Substitutions in an antibody Fv directed at a DUF6898 domain-containing protein

A lysine projecting from a β-strand marked the site studied here, a surface formed by several strands and an adjoining helix. The target was a DUF6898 domain-containing protein from Rhodospirillales, or possibly one domain of it, and the binder was an antibody Fv. All structures and outcomes were computational predictions, and none was tested experimentally.

Target sequence: MVGNRAPGKGQTAGNGAGNGVGEVLFEFQRVGSYLKVMAIDPVTATEVSVVGPATGSLELLKRTAISKLQFVLKRDAAKR

Starting Fv: VH: QVQLVQSGAEVKKPGSSVKVSCKASGYDIIQHSLHWVRQAPGQGLEWMGIIEPFLDEAYYNQRFKGRVTITADESTSTAYMELSSLRSEDTAVYYCAREEISNRYLEYWGQGTLVTVSS VL: DIVMTQTPLSLSVTPGQPASISCRSSQSLLSSNGIQYLHWYLQKPGQSPQLLIYKASNRLSGVPDRFSGSGSGTDFTLKISRVEAEDVGVYYCMQSNQIPYTFGQGTKLEIK

Backbone model:
């Protein structure tokens, strides 16, 4: 797989779960017994990641990544 | 500018504990995982663990088996590594390092903290 | 744990001459997505490590083009086409395919 993630071509888009942002792009990386989930807002190109157990819920980790992204986006907007 | 500034050198006796701080500036500490890596004098680099600050969750190299605790305090933008039950072989320079978001390399490193364990 | 083995452990090189450092992993670093999380660092005397090459062959922005990385699976190479005085230090490979992240033993580069 070339280009794990970026605004633009070469990555699989995923829908963000319903917290006031538009479409969110996801990428998943297995790091041995742990999973890393990246979430990117394609509008601002803001990117965050979370790490959690690979044996846990992928959907929970995706929602956590969205929550982290929304937290960062709100904090960045407030600094304006 | 991203900076990681660590606390100063320490001299400790065997059996005691040390807590090294790593203050982050130039970015929001919750955006990136933060790692601790040590280097014994004249030796190579050894990975100790990682913290996910957003979740306050840490994962450790099992070689340290419960002697290491990594934490973060978002309000002060500071991460900590505590190593307990110190032995002379724990004498090392301890580094904090920030992981790049997606490529899994350690991109910014603190200046290092020398911890000397001697009787 | 993935064991990373570097050869040689030290090099003494005349300025302007090439240098080559090998890194071998105890298991393949090819992940299911075809990406190899193998990175090269330089630690100059008295300094913290600094990244040179990430994901086997990608040169970090600002790193001179005389540095190149190659390799796949278990065998990786860092090459310096023309060694300069500022290249002195200890070179480390590191894998981040899985935790614990592990480093090679280091290769000390010196100028003759």
């Amino acid at each position: 797989m070339v280009g794990n993630r970026a605004p633009g071509k070469g990555q699989t888009a995923g829908n963000g779960a319903g917290n006031g942002v538009g479409e969110v792009l996801f990428e998943f990386q297995r790091v041995g017994s742990y999973l890393k989930v990246m979430a990117i807002d394609p509008v601002t190109a803001t990117e965050v990641s979370v790490v959690g157990p690979a044996t846990g819920s992928l959907e929970l980790l995706k929602r956590t990544a969205i929550s982290k992204l929304q937290f960062v986006l709100k904090r960045d907007a407030a600094k304006r | 500018q991203v900076q990681l500034v660590q606390s100063g050198a320490e001299v400790k006796k065997p059996g005691s504990s040390v807590k090294v701080s790593c203050k982050a500036s130039g970015y929001d500490i919750i955006q990136h995982s933060l790692h601790w890596v040590r280097q014994a004098p004249g030796q190579g680099l050894e990975w100790m663990g990682i913290i996910e600050p957003f979740l306050d969750e840490a994962y450790y190299n099992q070689r340290f088996k419960g002697r290491v605790t990594i934490t973060a305090d978002e309000s002060t933008s500071t991460a900590y590594m505590e190593l307990s039950s110190l032995r002379s072989e724990d004498t090392a320079v301890y580094y904090c390092a920030r992981e790049e978001i997606s490529n899994r390399y350690l991109e910014y490193w603190g200046q290092g903290t020398l911890v000397t364990v001697s009787s | 744990d993935i064991v990373m083995t570097q050869t040689p452990l030290s090099l003494s090189v005349t300025p302007g001459q090439p240098a080559s450092i090998s890194c071998r992993s105890s298991q393949s670093l090819l992940s299911s997505n075809g990406i190899q999380y193998l990175h090269w660092y330089l630690q100059k005397p008295g300094q913290s490590p600094q990244l040179l090459i990430y994901k086997a062959s990608n040169r970090l922005s600002g790193v001179p083009d005389r540095f190149s990385g190659s390799g796949s699976g278990t065998d990786f190479t860092l090459k310096i086409s023309r060694v300069e005085a500022e290249d002195v230090g200890v070179y480390y490979c590191m894998q981040s395919n899985q935790i614990p992240y592990t480093f090679g033993q280091g290769t000390k580069l010196e100028i003759k």

Numbering ran sequentially along each chain rather than by an antibody scheme. Binder residues carry the prefix VH or VL, and all others belong to the target. Each step was made on, and compared with, the best design so far, called the template.

In step 1, VH R104N was computed to be neutral. The arginine in CDR-H3 had lain against Q29 and V31 on a target strand, hydrogen bonding to Q29 and the backbone of R30. Asparagine kept a bond to Q29 and added one to K36, the strand lysine, which may have offset its shorter reach. The template was unchanged.

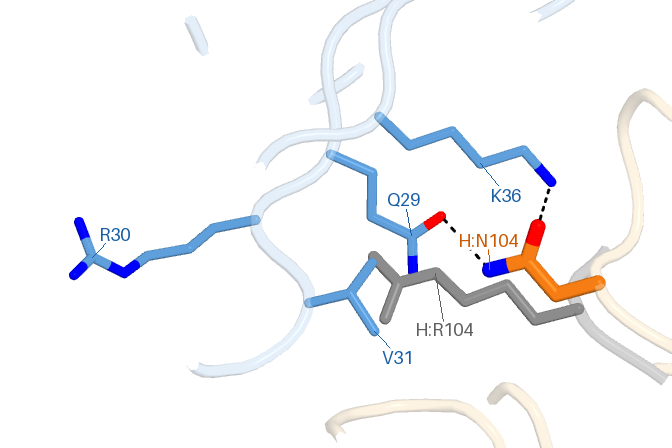
VH R104N near target Q29, R30, V31 and K36, with the old side chain in gray, the new one in orange and target residues in blue. Dashes in these pictures mark polar contacts in a single prediction; a bond that most other predictions lack is treated as absent in the text.

Step 2, VH I101M, also made no appreciable computed difference and was not retained. Either residue at this CDR-H3 position rested against E47 and V48 and bonded to K36 through its backbone. Methionine additionally reached S49, but the extra packing brought no evident benefit.

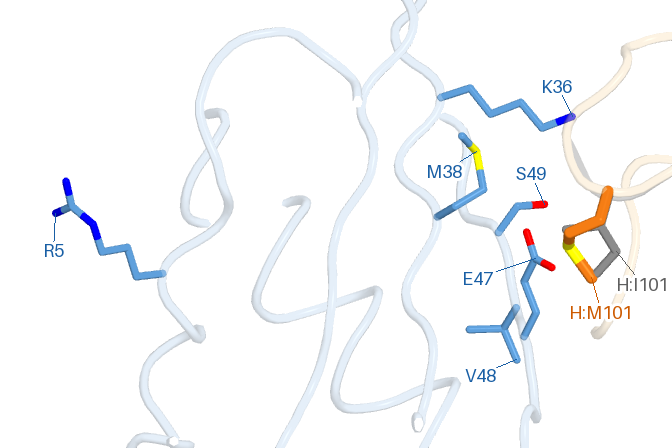
VH I101M with target K36, M38, E47, V48 and S49.

VH Y59N, in step 3, was computed to be unfavorable. The CDR-H2 tyrosine had covered Y34, V51 and G52 on the strands, whereas the variant could not be placed on the target with confidence. A small amide probably could not replace the broad surface of an aromatic ring, and tyrosine was kept.

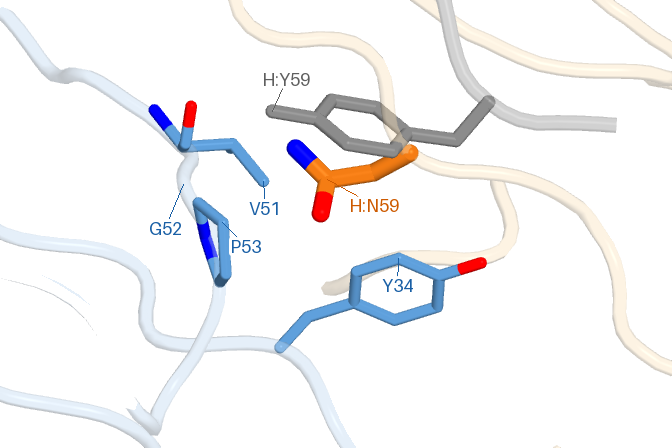
VH Y59N with target Y34, V51, G52 and P53.

Step 4 introduced VH E52I, which was computed to be strongly unfavorable. This CDR-H2 glutamate had joined both parts of the site, forming a salt bridge with K68 on the helix while contacting V50 and hydrogen bonding to the backbone of V51 on a strand. Isoleucine could supply neither polar interaction, a likely cause of the decline, although the variant had no reliable modelled position. The glutamate stayed.

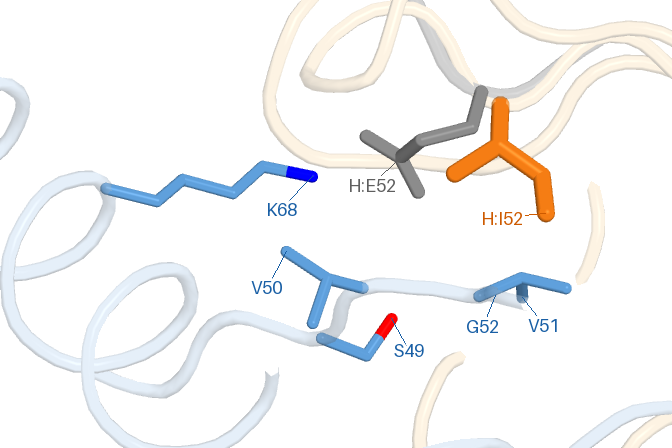
VH E52I, with the variant laid onto the earlier design's pose, near target V50, V51 and K68.

In step 5, VH Q31I was computed to be favorable. Like the glutamine before it, this CDR-H1 isoleucine leaned on V72 of the helix, and its backbone now hydrogen bonded to K68. A branched hydrocarbon plausibly suited the valine better than a polar amide had. Although the backbone of VH E100 lost its bond to K36, the variant became the template.

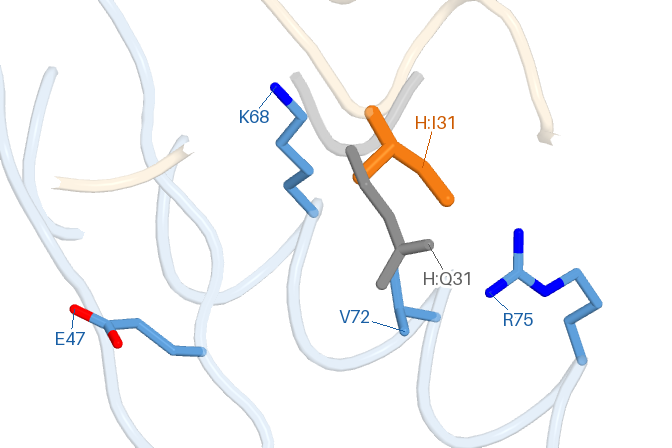
VH Q31I with target E47, K68, V72 and R75.

The computed effect of VH E99Q, in step 6, was strongly unfavorable. The CDR-H3 glutamate had formed a salt bridge with K36, and with glutamine the arrangement of the complex became uncertain. Because the substitution preserved size while removing charge, the result pointed to a need for a negative partner opposite this lysine. It was discarded.

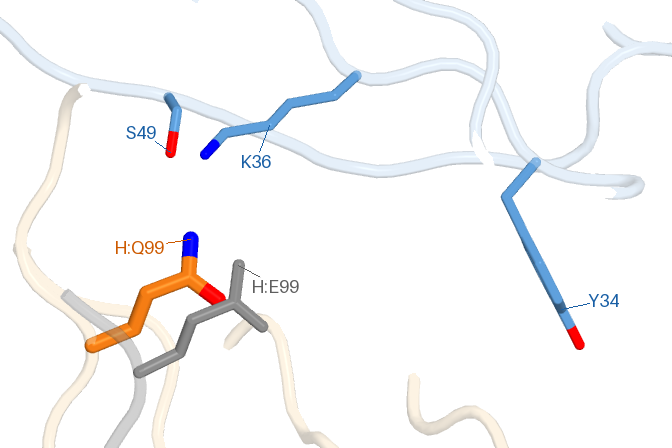
VH E99Q with target Y34, K36 and S49.

Step 7, VH E52D, was computed to be unfavorable and was set aside. Aspartate retained the salt bridge with K68 but, being a methylene shorter, lost the packing against V50 and V51 and the bond to the V51 backbone. Alongside the larger penalty for isoleucine, this suggested that both charge and reach mattered here.

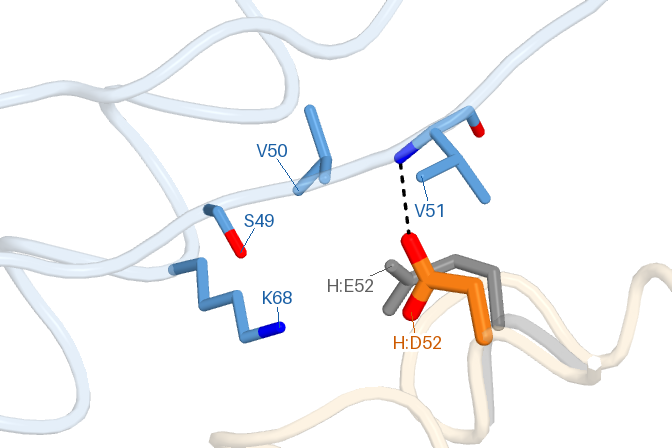
VH E52D with target S49, V50, V51 and K68.

In step 8, VL N33R was computed to be unfavorable. The CDR-L1 asparagine had touched M1 and V2 at the target's amino terminus and bonded to the M1 backbone. Arginine lay against E27 and I40 instead, and the Fv shifted. VH L55 and VH I101 gained contacts with L60 and V72, respectively, but VH D28 lost its salt bridge with R75, VH I30 let go of K68 and F71, and VH R104 approached the similarly charged K36. These distant changes may have accounted for the penalty, and the template stood.

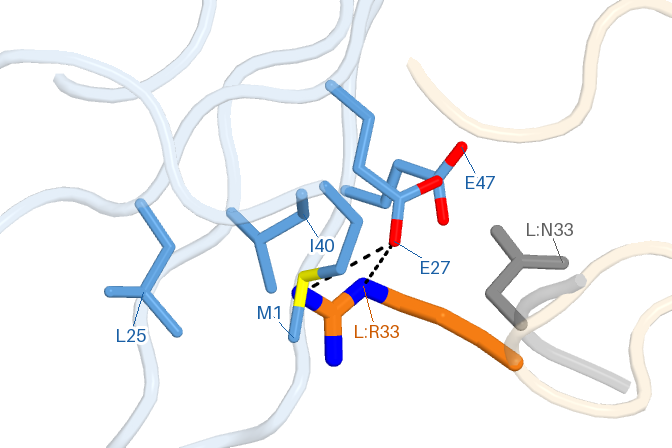
VL N33R, with the old binder laid onto the new pose, near target M1, E27 and I40.

VH E107Q, in step 9, was computed to be neutral and was not adopted. Neither residue at this CDR-H3 position made lasting contact with the target, so the charge appeared dispensable. Elsewhere, the backbone bond from VH E100 to K36 returned, while VH S102 ceased to pack against M38.

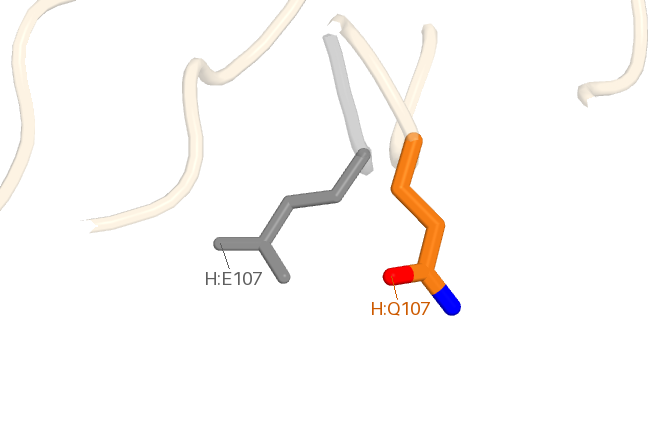
VH E107Q, with no target residue close enough to be drawn.

Step 10 introduced VH L55N, which was computed to be favorable and was carried forward. Leucine and asparagine at this CDR-H2 position both sat against T64 on the helix. VH Y59 gained a hydrogen bond to the backbone of G52, while VH E52 lost its bond to the V51 backbone and VH S102 its packing on M38. These mixed changes did not clearly explain the improvement, though they implied that the bond to V51 was not essential.

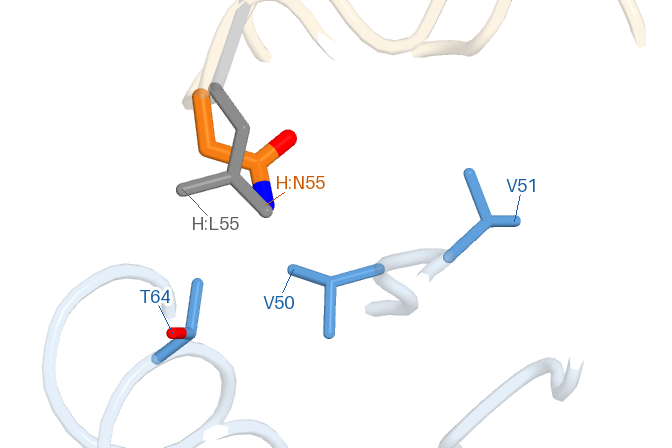
VH L55N with target V50, V51 and T64.

For VH S102R, in step 11, the computed outcome was favorable. The small CDR-H3 serine had only grazed Q29, M38 and E47, whereas arginine formed salt bridges with E27 and E47. A long, positively charged side chain seemed well matched to these acidic strand residues, enough to outweigh its proximity to the positive R5 and the loss of the hydrogen bond between VL Y37 and Q29. The substitution entered the template.

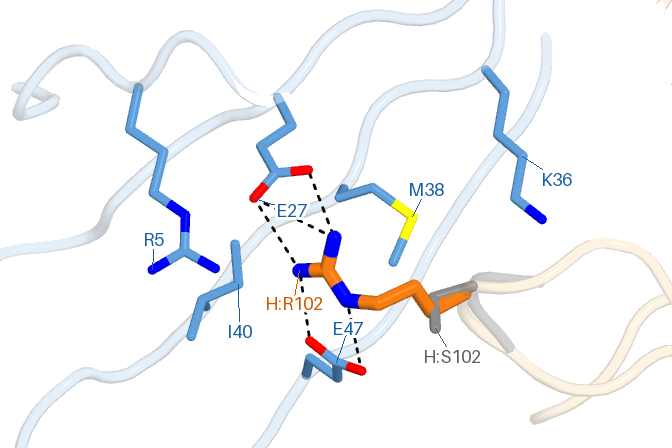
VH S102R with target R5, E27, M38 and E47.

In step 12, VH E100S was computed to be neutral, leaving the template as it was. Glutamate and serine alike made only glancing contact with K36. The contrast with its CDR-H3 neighbor VH E99 suggested that an acid near this lysine was valuable mainly when it paired with it directly.

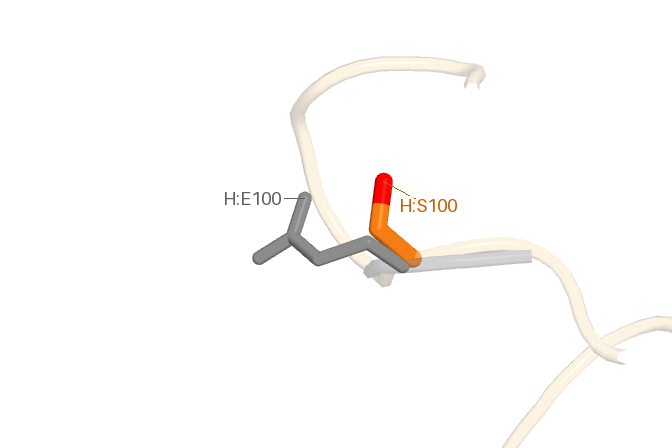
VH E100S, with no target residue near enough to be shown.

Step 13, VH I101D, was computed to be neither favorable nor unfavorable. Aspartate gave up the packing against E47 and V48 and hydrogen bonded to S49. Meanwhile, VH R104 came close to K36, and VH I30 lost its backbone bond to K68. Isoleucine, methionine and aspartate all bonded to K36 through the main chain, which perhaps explained why such different side chains were tolerated. Isoleucine remained.

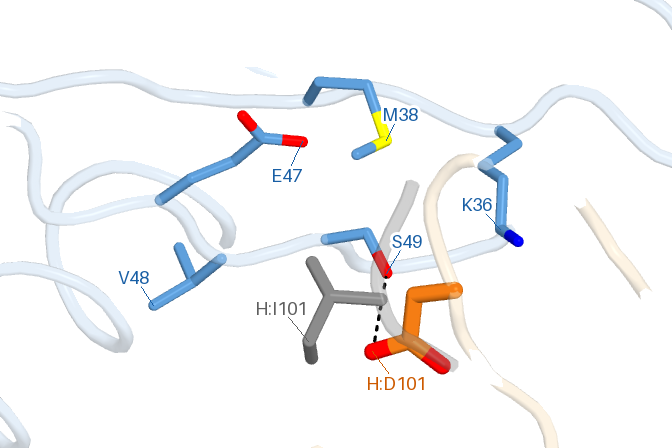
VH I101D with target K36, E47, V48 and S49.

VH F54R, in step 14, was computed to be strongly unfavorable and was rejected. The CDR-H2 phenylalanine had lain along the helix over T64, S67 and K68, whereas arginine met F71 instead. Surrounding contacts were rearranged: VH I31 exchanged its bond to K68 for contacts with V48 and S49, VH I50 left Y34, and VH Y59 lost its bond to G52, although VH E52 regained its bond to V51. A flexible cation was probably a poor replacement for a flat nonpolar ring, particularly beside K68.

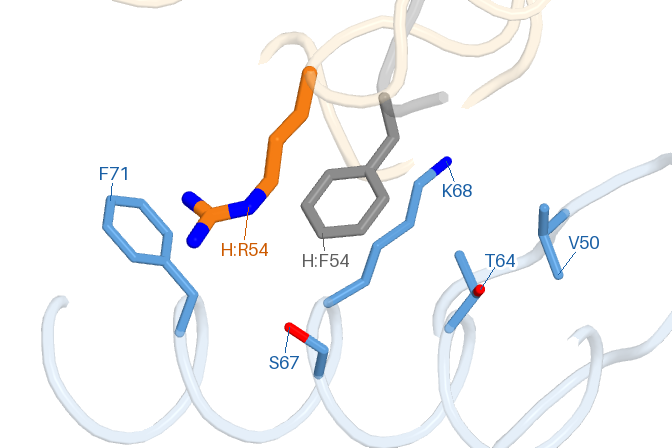
VH F54R with target T64, S67, K68 and F71.

In step 15, VL N33K was computed to be neutral and was not taken up. In this template the asparagine merely brushed V2, and lysine found no persistent partner. Positive charge alone therefore seemed unlikely to explain the earlier penalty for arginine, although the templates differed.

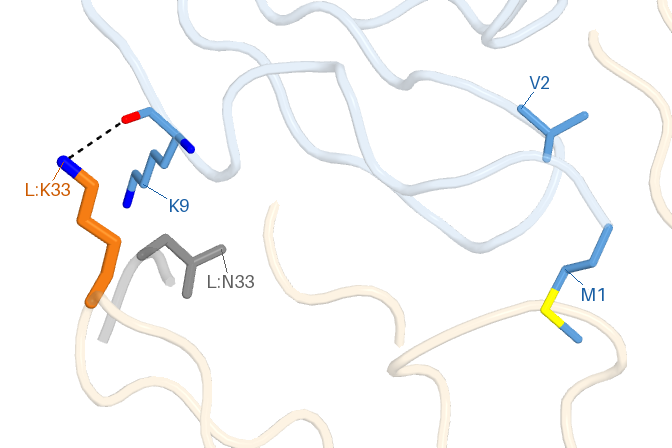
VL N33K with target M1, V2 and K9.

Step 16 combined VH D28T/R104N with VL N33K/Q36N, and the set was computed to be favorable. In CDR-H1, VH D28 had by now been only marginally in touch with F71 and R75, whereas threonine, bearing a methyl and a hydroxyl group, packed against F71 and hydrogen bonded to R75. VH N104 gave up the arginine's packing on Q29 and V31 and again bonded to Q29 and K36. VL K33 bonded to the backbone of F28, while VL N36, like the glutamine it replaced, had no stable target contact. Elsewhere, VH Y59 reached P53 but lost its bond to G52, VH I30 lost its bond to K68, and VH I50 parted from Y34.

All four substitutions passed into the template, but none could be credited individually. VH R104N and VL N33K had each been neutral alone, and the other two were never examined separately.

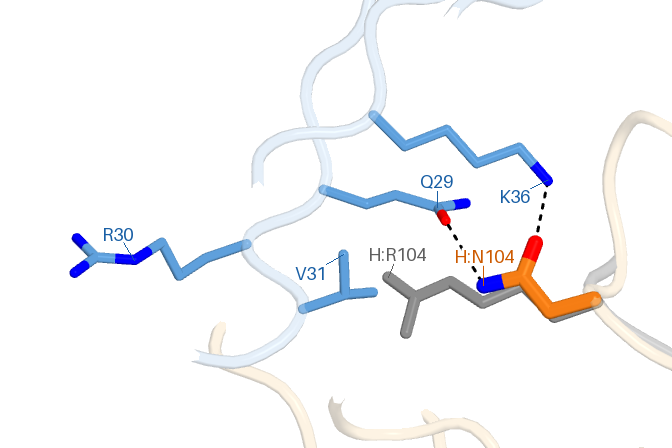
VH R104N, from the combined substitutions, with target Q29, R30, V31 and K36.

In step 17, VH E100S was made on this template and was again computed to be neutral. Both side chains only skirted K36. The adjacent VH I101 gained packing against E47 and a backbone hydrogen bond to S49 without evident advantage, so glutamate was retained.

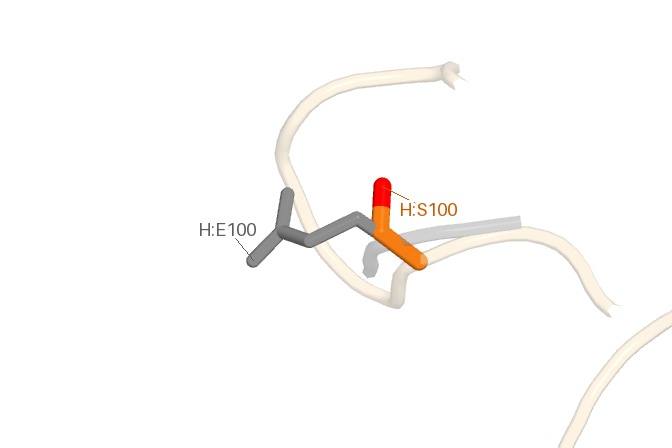
VH E100S, with no target residue within drawing range.

The best design overall was the product of step 16, carrying VH D28T/Q31I/L55N/S102R/R104N and VL N33K/Q36N. It was computed to be far more favorable than the starting Fv, and its interface was predicted with confidence.

Final Fv: VH: QVQLVQSGAEVKKPGSSVKVSCKASGYTIIIHSLHWVRQAPGQGLEWMGIIEPFNDEAYYNQRFKGRVTITADESTSTAYMELSSLRSEDTAVYYCAREEIRNNYLEYWGQGTLVTVSS VL: DIVMTQTPLSLSVTPGQPASISCRSSQSLLSSKGINYLHWYLQKPGQSPQLLIYKASNRLSGVPDRFSGSGSGTDFTLKISRVEAEDVGVYYCMQSNQIPYTFGQGTKLEIK

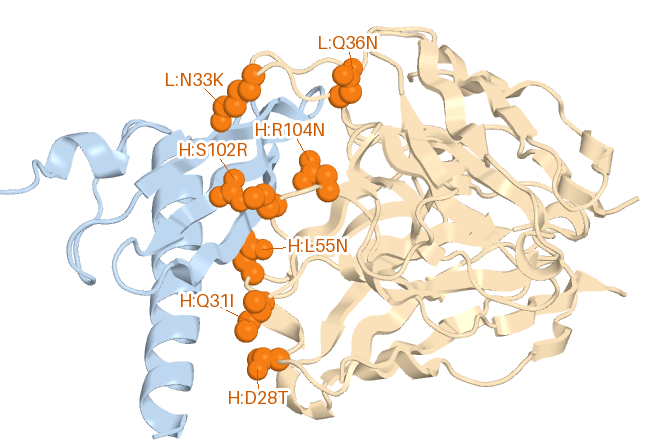
The whole final complex, with the target in pale blue, the binder in pale orange and the side chains that differ from the start as orange spheres.

Taken together, the predictions favored a binder that spanned strands and helix and met their charges directly. They called for glutamate at VH 99 opposite K36, glutamate at VH 52 long enough to reach both K68 and V50, and arginine at VH 102 against E27 and E47. They also favored aromatic rings, with VH F54 on the helix and VH Y59 over Y34 and V51 to P53, and a nonpolar VH I31 beside V72. Asparagine was preferred to leucine at VH 55, for unclear reasons. In the final model, VH T28 and VH I30 extended the helix contact, while VH N104, VL K33, VL Y37, VL Q98 and VL I99 lined the strands, though their separate contributions were not established.

The predictions left room for variation at VH 100, 101, 104 and 107. They disfavored neutralizing VH E99, shortening VH E52 or making it hydrophobic, replacing either aromatic ring with the polar or charged residues tried, and placing arginine at VL 33.